Target, a carrier domain-containing protein from Streptomyces: MTAAGEVMTETTPLTQERIVRWFADFLAEILDTSPEAIDPTAPLDQLGADSATVLVICARLREDLGARVRPKDVLQHFTAEGVARYLAGPVPAKG

Starting binder, an 88-residue minibinder: SVLEEMLSLLERLGDKEISNFLESVKNEVSEKQLEEVRKLIIKYAIEIAKRFAELHKKFPVKKIDEELAKDIFEVAFIEALDYVKANN

The two are predicted to dock like this:
């Protein structure tokens, strides 16, 4: 019942930072580790993500964030930061 | 089962999806390489489906559908093409 204090807006824009955080949380669950252990600049396969993980990522990005991606988009950017930058598009870096 | 559903979708869609991917690169690789890619797409798609079914047990997705099956073939194609190009 106290979740309202942590979420300032219900329709947060799909930013690079939000997507990177989504990746950290999700990969931490899949790899049974903490979000802080997820290096967003590390290649996804070095973090332990395989092809099946990429498929779950694509499905969950659609389900959780409304982001439509193809596996090639994820594979071509190789890192959580790269995918997040691709999905956020040409958004000014000033956060 | 999730695996049975996925394998059924792969079988139904496979001829079209594989043909489309092979057509997209027919001018970039030899005919012998194309045949190797075709065989590897099938092999990798099955392997990916097995791994997906394992992951799905803890991290379910909302639906197992044709879009997911098409995504499996795309991943299998990328990996097959990379392998063949690296191991000419």
């Amino acid at each position: 019942m106290t979740a309202a204090g942590e979420v300032m807006t219900e329709t947060t824009p799909l930013t690079q930072e939000r997507i990177v955080r989504w990746f950290a949380d999700f990969l931490a669950e899949i790899l049974d580790t903490s979000p802080e252990a997820i290096d967003p600049t590390a290649p996804l396969d070095q973090l332990g993500a395989d092809s099946a993980t990429v498929l779950v990522i694509c499905a969950r990005l659609r389900e959780d964030l409304g982001a439509r991606v193809r596996p090639k988009d994820v594979l071509q950017h190789f890192t959580a930061e790269g995918v997040a930058r691709y999905l956020a598009g040409p958004v000014p870096a000033k956060g | 089962s999730v695996l049975e559903e996925m394998l059924s979708l792969l079988e139904r869609l496979g001829d079209k999806e594989i043909s489309n991917f092979l057509e997209s690169v027919k001018n970039e690789v030899s005919e012998k390489q194309l045949e190797e890619v075709r065989k590897l797409i099938i092999k990798y798609a099955i392997e990916i489906a097995k791994r997906f079914a394992e992951l799905h047990k803890k991290f379910p997705v909302k639906k197992i559908d044709e879009e997911l099956a098409k995504d499996i073939f795309e991943v299998a194609f990328i990996e097959a093409l990379d392998y063949v190009k690296a191991n000419n």

Structures and outcomes alike in these notes are computed by a structure prediction model, and none has been tested at the bench.

## Trial 1: K62H

The edit fell in the loop between binder helices 2 and 3. K62 lay against target E63 and made a hydrogen bond to it through its own backbone.

Basically, K62H was predicted to push binding nowhere, so the running best stayed as it was. H62 kept both contacts. The backbone bond does not depend on the side chain, which probably explains why the swap cost so little.

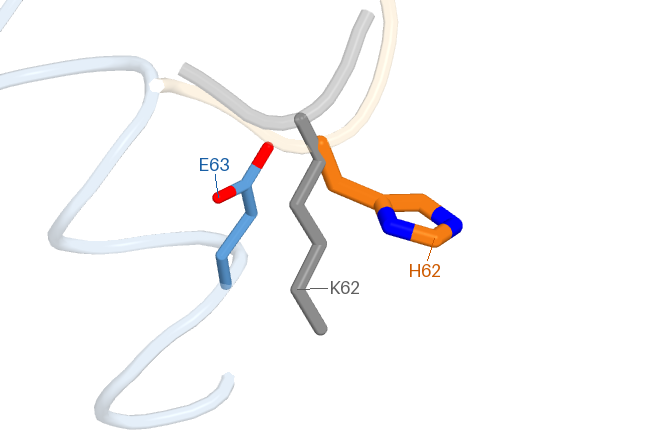
K62H beside target E63, with the old side chain in gray, the new one in orange and the target in blue. The close-ups each come from a single predicted structure, whose polar contacts are dashed; only those that persist from model to model count as bonds in the text.

## Trial 2: R51Q + P60A + L68A + E74Q

R51, on helix 2, formed a salt bridge with target D50. P60, in the loop, made a backbone hydrogen bond to R60. On helix 3, L68 packed against L55, while E74 lay along R70 and K72 and bonded to the backbone of K72.

Applied to the running best, the four edits together were predicted to disfavor binding, and they were not carried forward. Q51 lost the salt bridge, A60 lost its bond, and A68 no longer packed on L55. Q74 kept K72 but let go of R70. The likely theme is lost charge pairing and lost greasy surface, though the trial cannot say which edit mattered most.

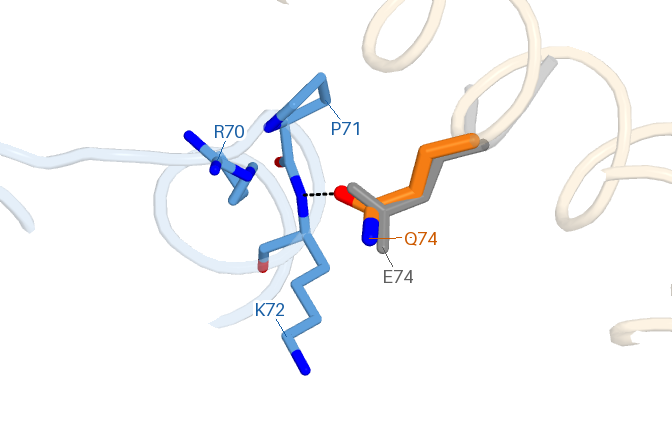
E74Q near target residues R70, P71 and K72.

## Trial 3: V61N + K62R + V75W + I78D

V61 packed on target A59, and K62 held E63 as before. On helix 3, V75 sat against S51, L55 and P71, and I78 against K72 and L75.

In simulations of the complex with the target, the four-edit variant was predicted to bind far less favorably than the running best, which was kept. The model could not place this binder with any confidence, so there were no new contacts to read. A plausible reason is that I78D put a charge where a greasy side chain had packed, but the edits were not separated.

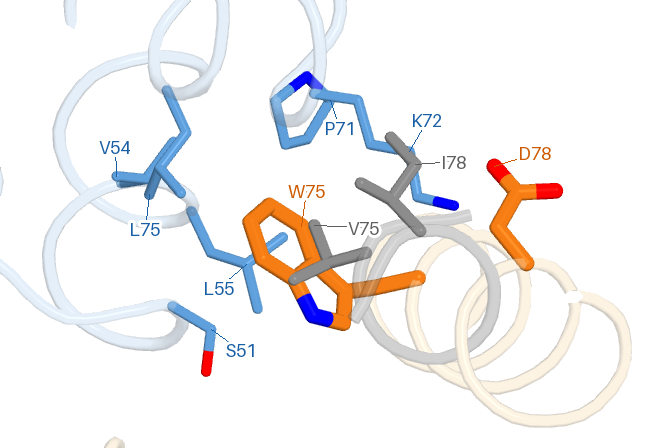
V75W and I78D, with target residues S51, V54, L55, P71, K72 and L75.

## Trial 4: P60A + E74R

P60 again offered its backbone bond to target R60, and E74 its contacts with R70 and K72.

In terms of binding the target, this pair presumably made the binder inferior to the running best, which did not change. A60 lost the bond, and R74 found no lasting partner. Arginine's positive charge probably suited a spot beside target R70 and K72 poorly. Binder K58 gained a bond to the backbone of E29, but the predicted outcome was still worse.

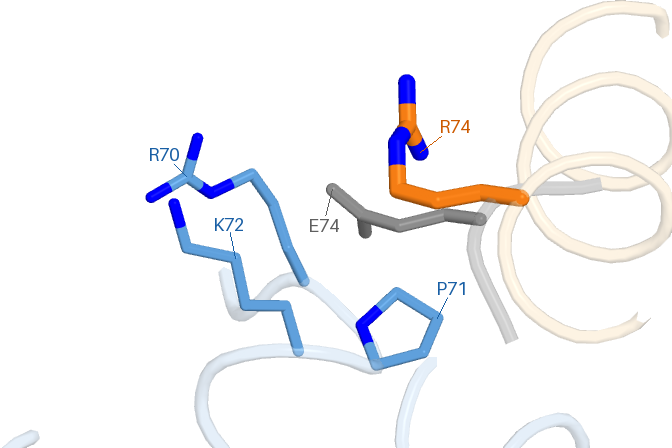
E74R near target residues R70, P71 and K72.

## Trial 5: P60D + K62R + D71M + E74F

Besides the contacts of P60, K62 and E74 already described, this trial touched D71 on helix 3, which formed a salt bridge with target R62 and packed on P71.

Basically, the combination was predicted to push binding downward, and the running best stood. M71 and F74 both packed on P71, and F74 also on K72, but neither could replace the lost negative charges. That loss is a likely contributor beside target R62, R70 and K72. D60 and R62 of the binder made only glancing contact with E63.

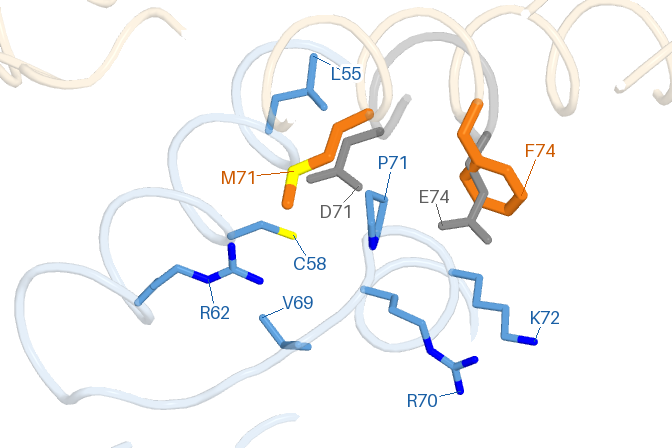
D71M and E74F, with target residues L55, C58, R62, V69, R70, P71 and K72.

## Trial 6: V61P

V61, in the loop, packed on target A59.

Applied to the running best, V61P was predicted to be binding-neutral, and it was not adopted. P61 only grazed A59, R60 and E63. Elsewhere, binder E67 picked up a salt bridge with R62, which may have offset the looser fit.

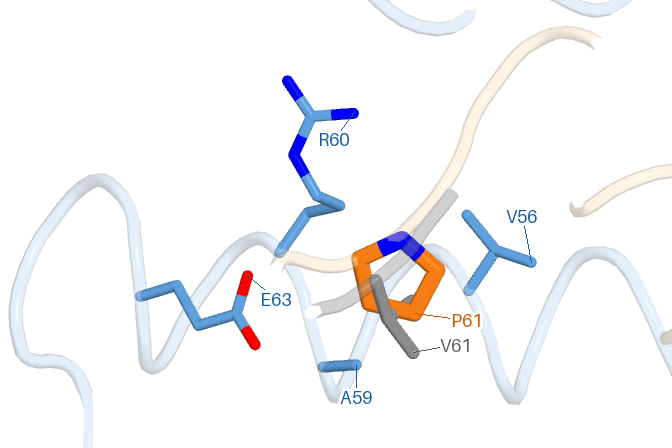
V61P, with target residues V56, A59, R60 and E63.

## Trial 7: R51L

R51, on helix 2, held its salt bridge with target D50.

In simulations of the complex with the target, the R51L variant was predicted to bind about as favorably as the running best, which was retained. L51 merely brushed A52, and the salt bridge was gone. This suggests that the charge pair contributed little to the predicted binding.

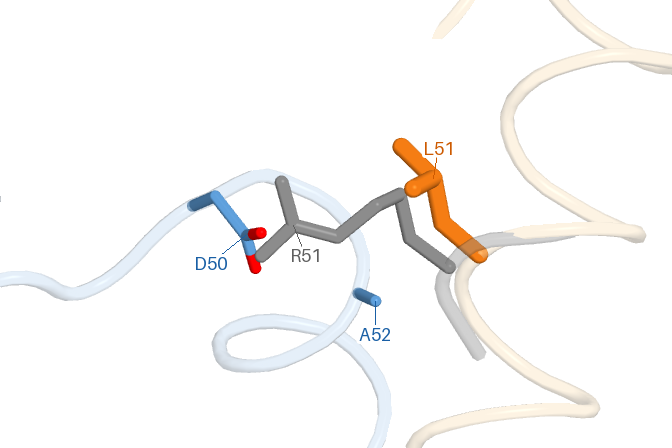
R51L beside target residues D50 and A52.

## Trial 8: L55I + F59Y + P60A + E74K

L55, on helix 2, was packed among target A52, T53 and V56. F59, in the loop, lay against E29 and I30. P60 and E74 had their usual contacts.

In terms of binding the target, the four edits presumably made the binder far inferior to the running best, which was kept. The model settled on no trustworthy arrangement, so contacts cannot explain the drop. Lysine at 74 would again have set positive charge near R70 and K72, one possible factor among four.

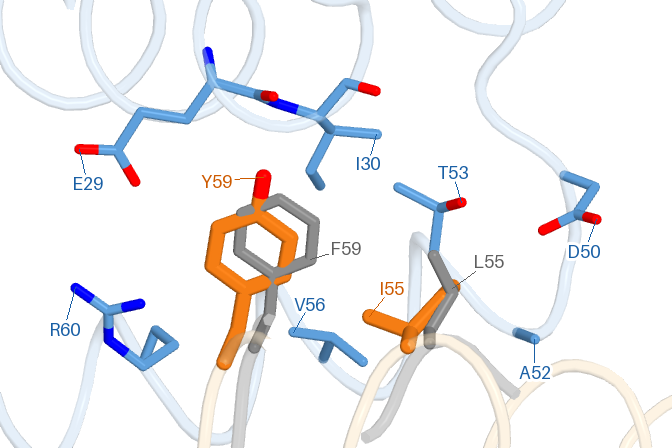
L55I and F59Y, with target residues E29, I30, D50, A52, T53, V56 and R60.

## Trial 9: F52T + F59Y + D71F + E74W

F52, on helix 2, packed on target L55 and V56. F59 touched E29 and I30, D71 paired with R62, and E74 reached R70 and K72.

Basically, this set was predicted to push binding sharply downward, leaving the running best in place. Once more the pose was too uncertain to interpret. The edits removed a large greasy side chain at 52 and two acids facing basic residues, and either change could plausibly have hurt.

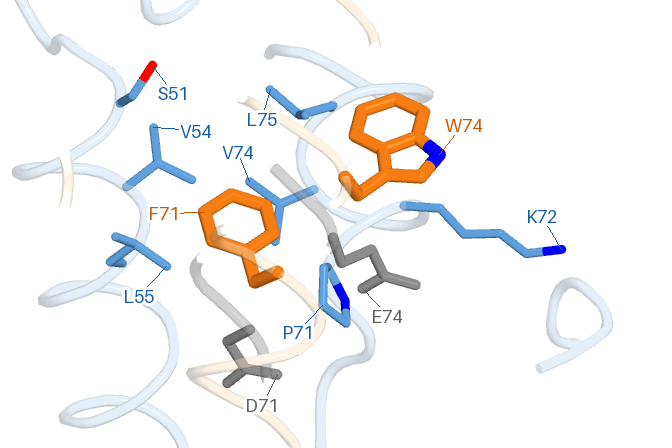
D71F and E74W, with target residues S51, V54, L55, P71, K72, V74 and L75.

## Trial 10: F21Y + F59E

F21, on helix 1, had no lasting contact with the target. F59 still packed on E29 and I30.

Applied to the running best, the pair was predicted to favor binding, and both edits were carried forward. E59 packed on F26, E29 and I30 and formed a salt bridge with R60, despite sitting close to the like-charged E29. Binder K58 also gained a salt bridge with D32. The new charge pairs probably helped, but F21Y was never tested separately.

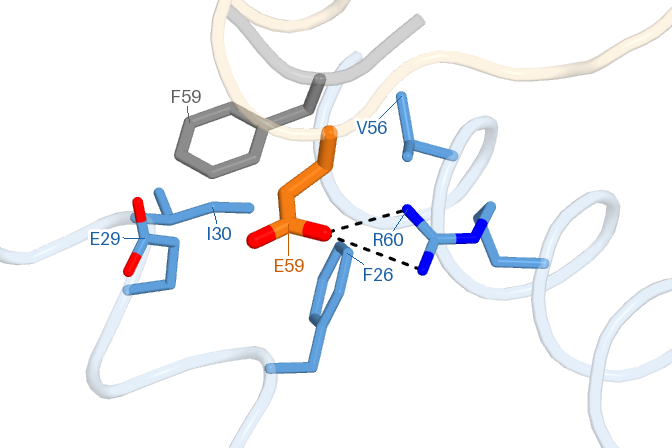
F59E, with target residues F26, E29, I30, V56 and R60.

## Trial 11: V75L

V75, on helix 3, packed on target S51, L55 and P71.

In simulations of the complex with the target, the V75L variant was predicted to bind more favorably than the running best and replaced it. L75 kept all three neighbors and added V54. Leucine's slightly larger greasy side chain likely filled the site better.

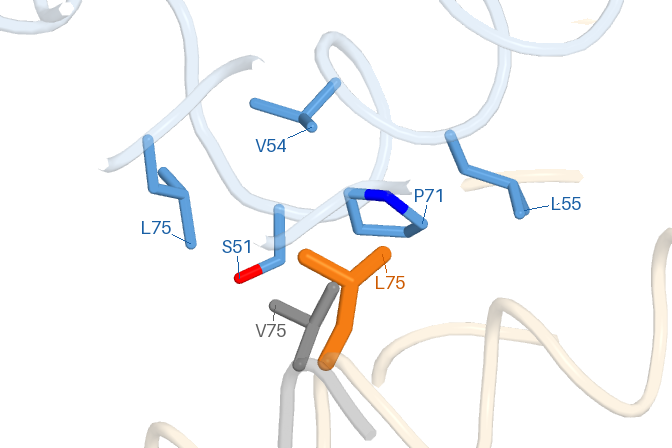
V75L among target residues S51, V54, L55, P71 and L75.

## Trial 12: L55W + V61N + K62V + E74L

L55 was still packed on target A52, T53 and V56. V61 now touched A59 and R60, K62 held E63, and E74 had added a salt bridge with R70 to its earlier contacts.

In terms of binding the target, these edits presumably made the binder far inferior to the running best, which stayed. W55 shifted to I30 and V56, giving up A52 and T53, and L74 barely met K72. Tryptophan may have been too bulky for the leucine's place, though the loss of E74's charge is an equally fair suspect.

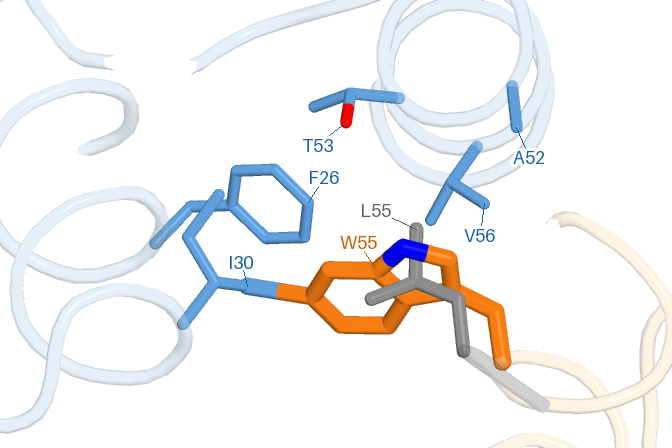
L55W, with target residues F26, I30, A52, T53 and V56.

## Trial 13: E74D

E74 packed on target R70 and K72, with a salt bridge to R70 and a bond to the backbone of K72.

Basically, E74D was predicted to push binding downward, and it was dropped. D74 kept no lasting contact. The charge was unchanged, so the shorter side chain was probably at fault.

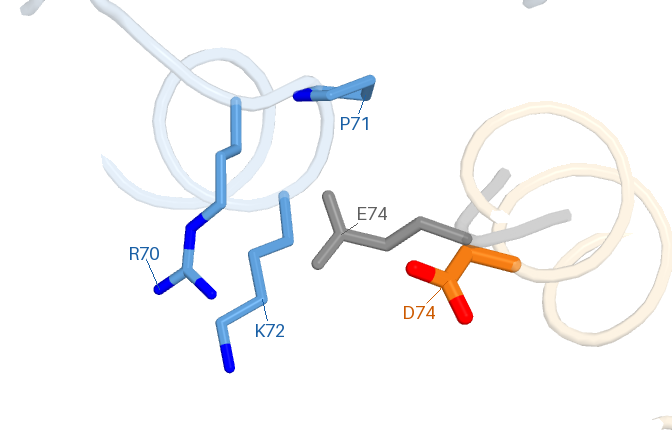
E74D near target residues R70, P71 and K72.

## Trial 14: K58L + V61F + K63P + L68A

K58, at the end of helix 2, paired with target D32 and bonded to the backbone of I30. V61 packed on A59 and R60, K63 only skimmed E63, and L68 packed on L55.

Applied to the running best, the four edits were predicted to disfavor binding strongly, and none was kept. F61 added V56 to its contacts, but L58 lost both of K58's polar links and A68 hardly met L55. Those losses probably outweighed the gain.

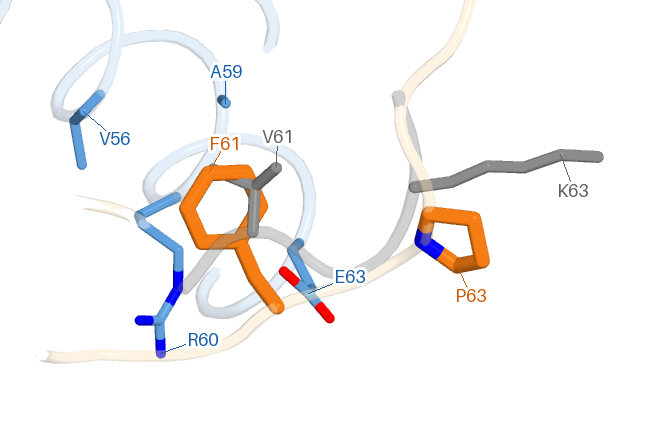
V61F and K63P, with target residues V56, A59, R60 and E63.

## Trial 15: V2P + E5K + K50E + I72A

V2 and E5 on helix 1, and K50 on helix 2, had no lasting target contact. I72, on helix 3, packed on target L55.

In simulations of the complex with the target, the four-edit variant was predicted to bind more favorably than the running best, and all four edits were carried forward. A72 still packed on L55, and the other three remained clear of the target. The contacts do not explain the gain, and no single edit can claim it.

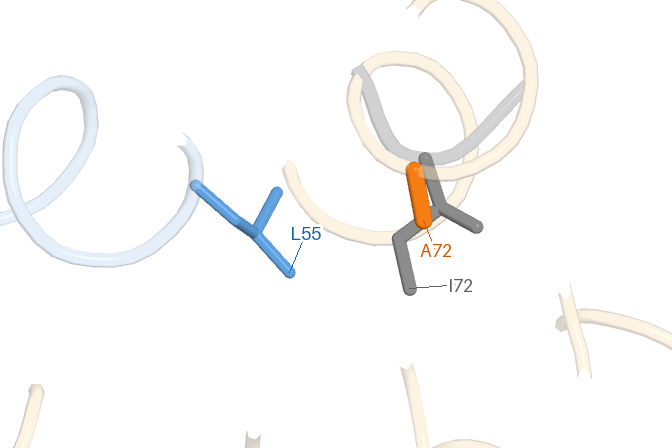
I72A beside target L55.

## Trial 16: K58V + E59D + P60H + K62Y

K58 paired with target D32 and also touched I30. E59 packed on F26, E29 and I30 and paired with R60. P60 and K62 kept their backbone bonds to R60 and E63.

In terms of binding the target, this set presumably made the binder far inferior to the running best, which was unchanged. V58 and D59 held no lasting contact. H60 bonded to E29, and Y62 packed on A59 and R60. The lost charge pairs at 58 and 59 are the likeliest cause, though not isolated.

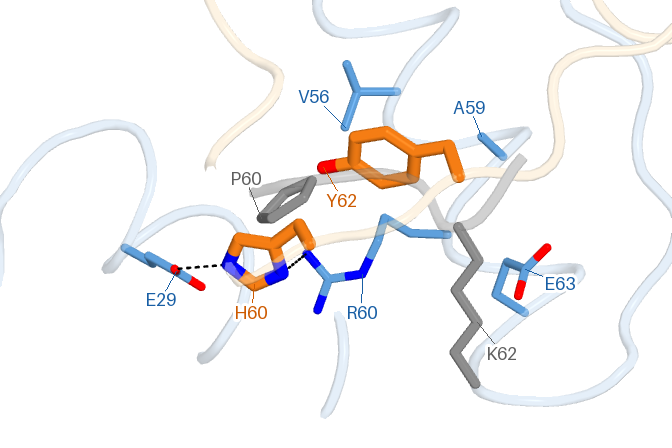
P60H and K62Y, with target residues E29, V56, A59, R60 and E63.

## Final design and what the target wants

The best design was the one from trial 15, carrying F21Y + F59E + V75L + V2P + E5K + K50E + I72A, and it was predicted to bind far better than the start: SPLEKMLSLLERLGDKEISNYLESVKNEVSEKQLEEVRKLIIKYAIEIAERFAELHKKEPVKKIDEELAKDAFELAFIEALDYVKANN

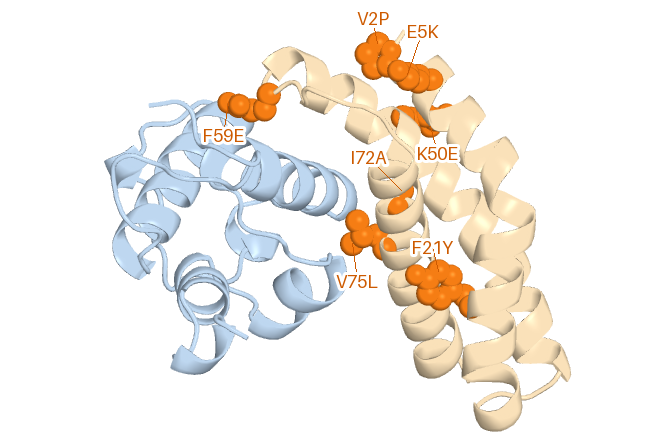
The whole final complex, with the target in pale blue, the binder in pale orange and the side chains changed from the start as orange spheres.

The predictions favor a greasy core facing target L55 and its neighbors. Binder F52, L55, L68, L75 and I78 supply it, and leucine at 75 was the one core change predicted to help by itself. A72 suffices beside L55, at least in the company it was tested in. Cutting L68 to alanine or putting a charge at 78 appeared only in losing groups, so those are cautions, not proofs.

Around that core, the predictions favor charges matched to the target's own. Position 74 wants a glutamate: aspartate alone was predicted worse, and every other replacement came in a losing group. E59 seems to suit R60, and K58 suits D32, where both greasy substitutes fell in poor combinations. E67 pairs with R62 and R68. P60 is best left alone for now, since every group that changed it was predicted to do worse.

Some positions look forgiving. K62H, V61P and R51L each left predicted binding about where it was, in the starting background. Above all, the predictions advise against positive charge at 74, near R70 and K72, and, more tentatively, against trading the acids on helix 3 for greasy bulk, which was tried only in combinations.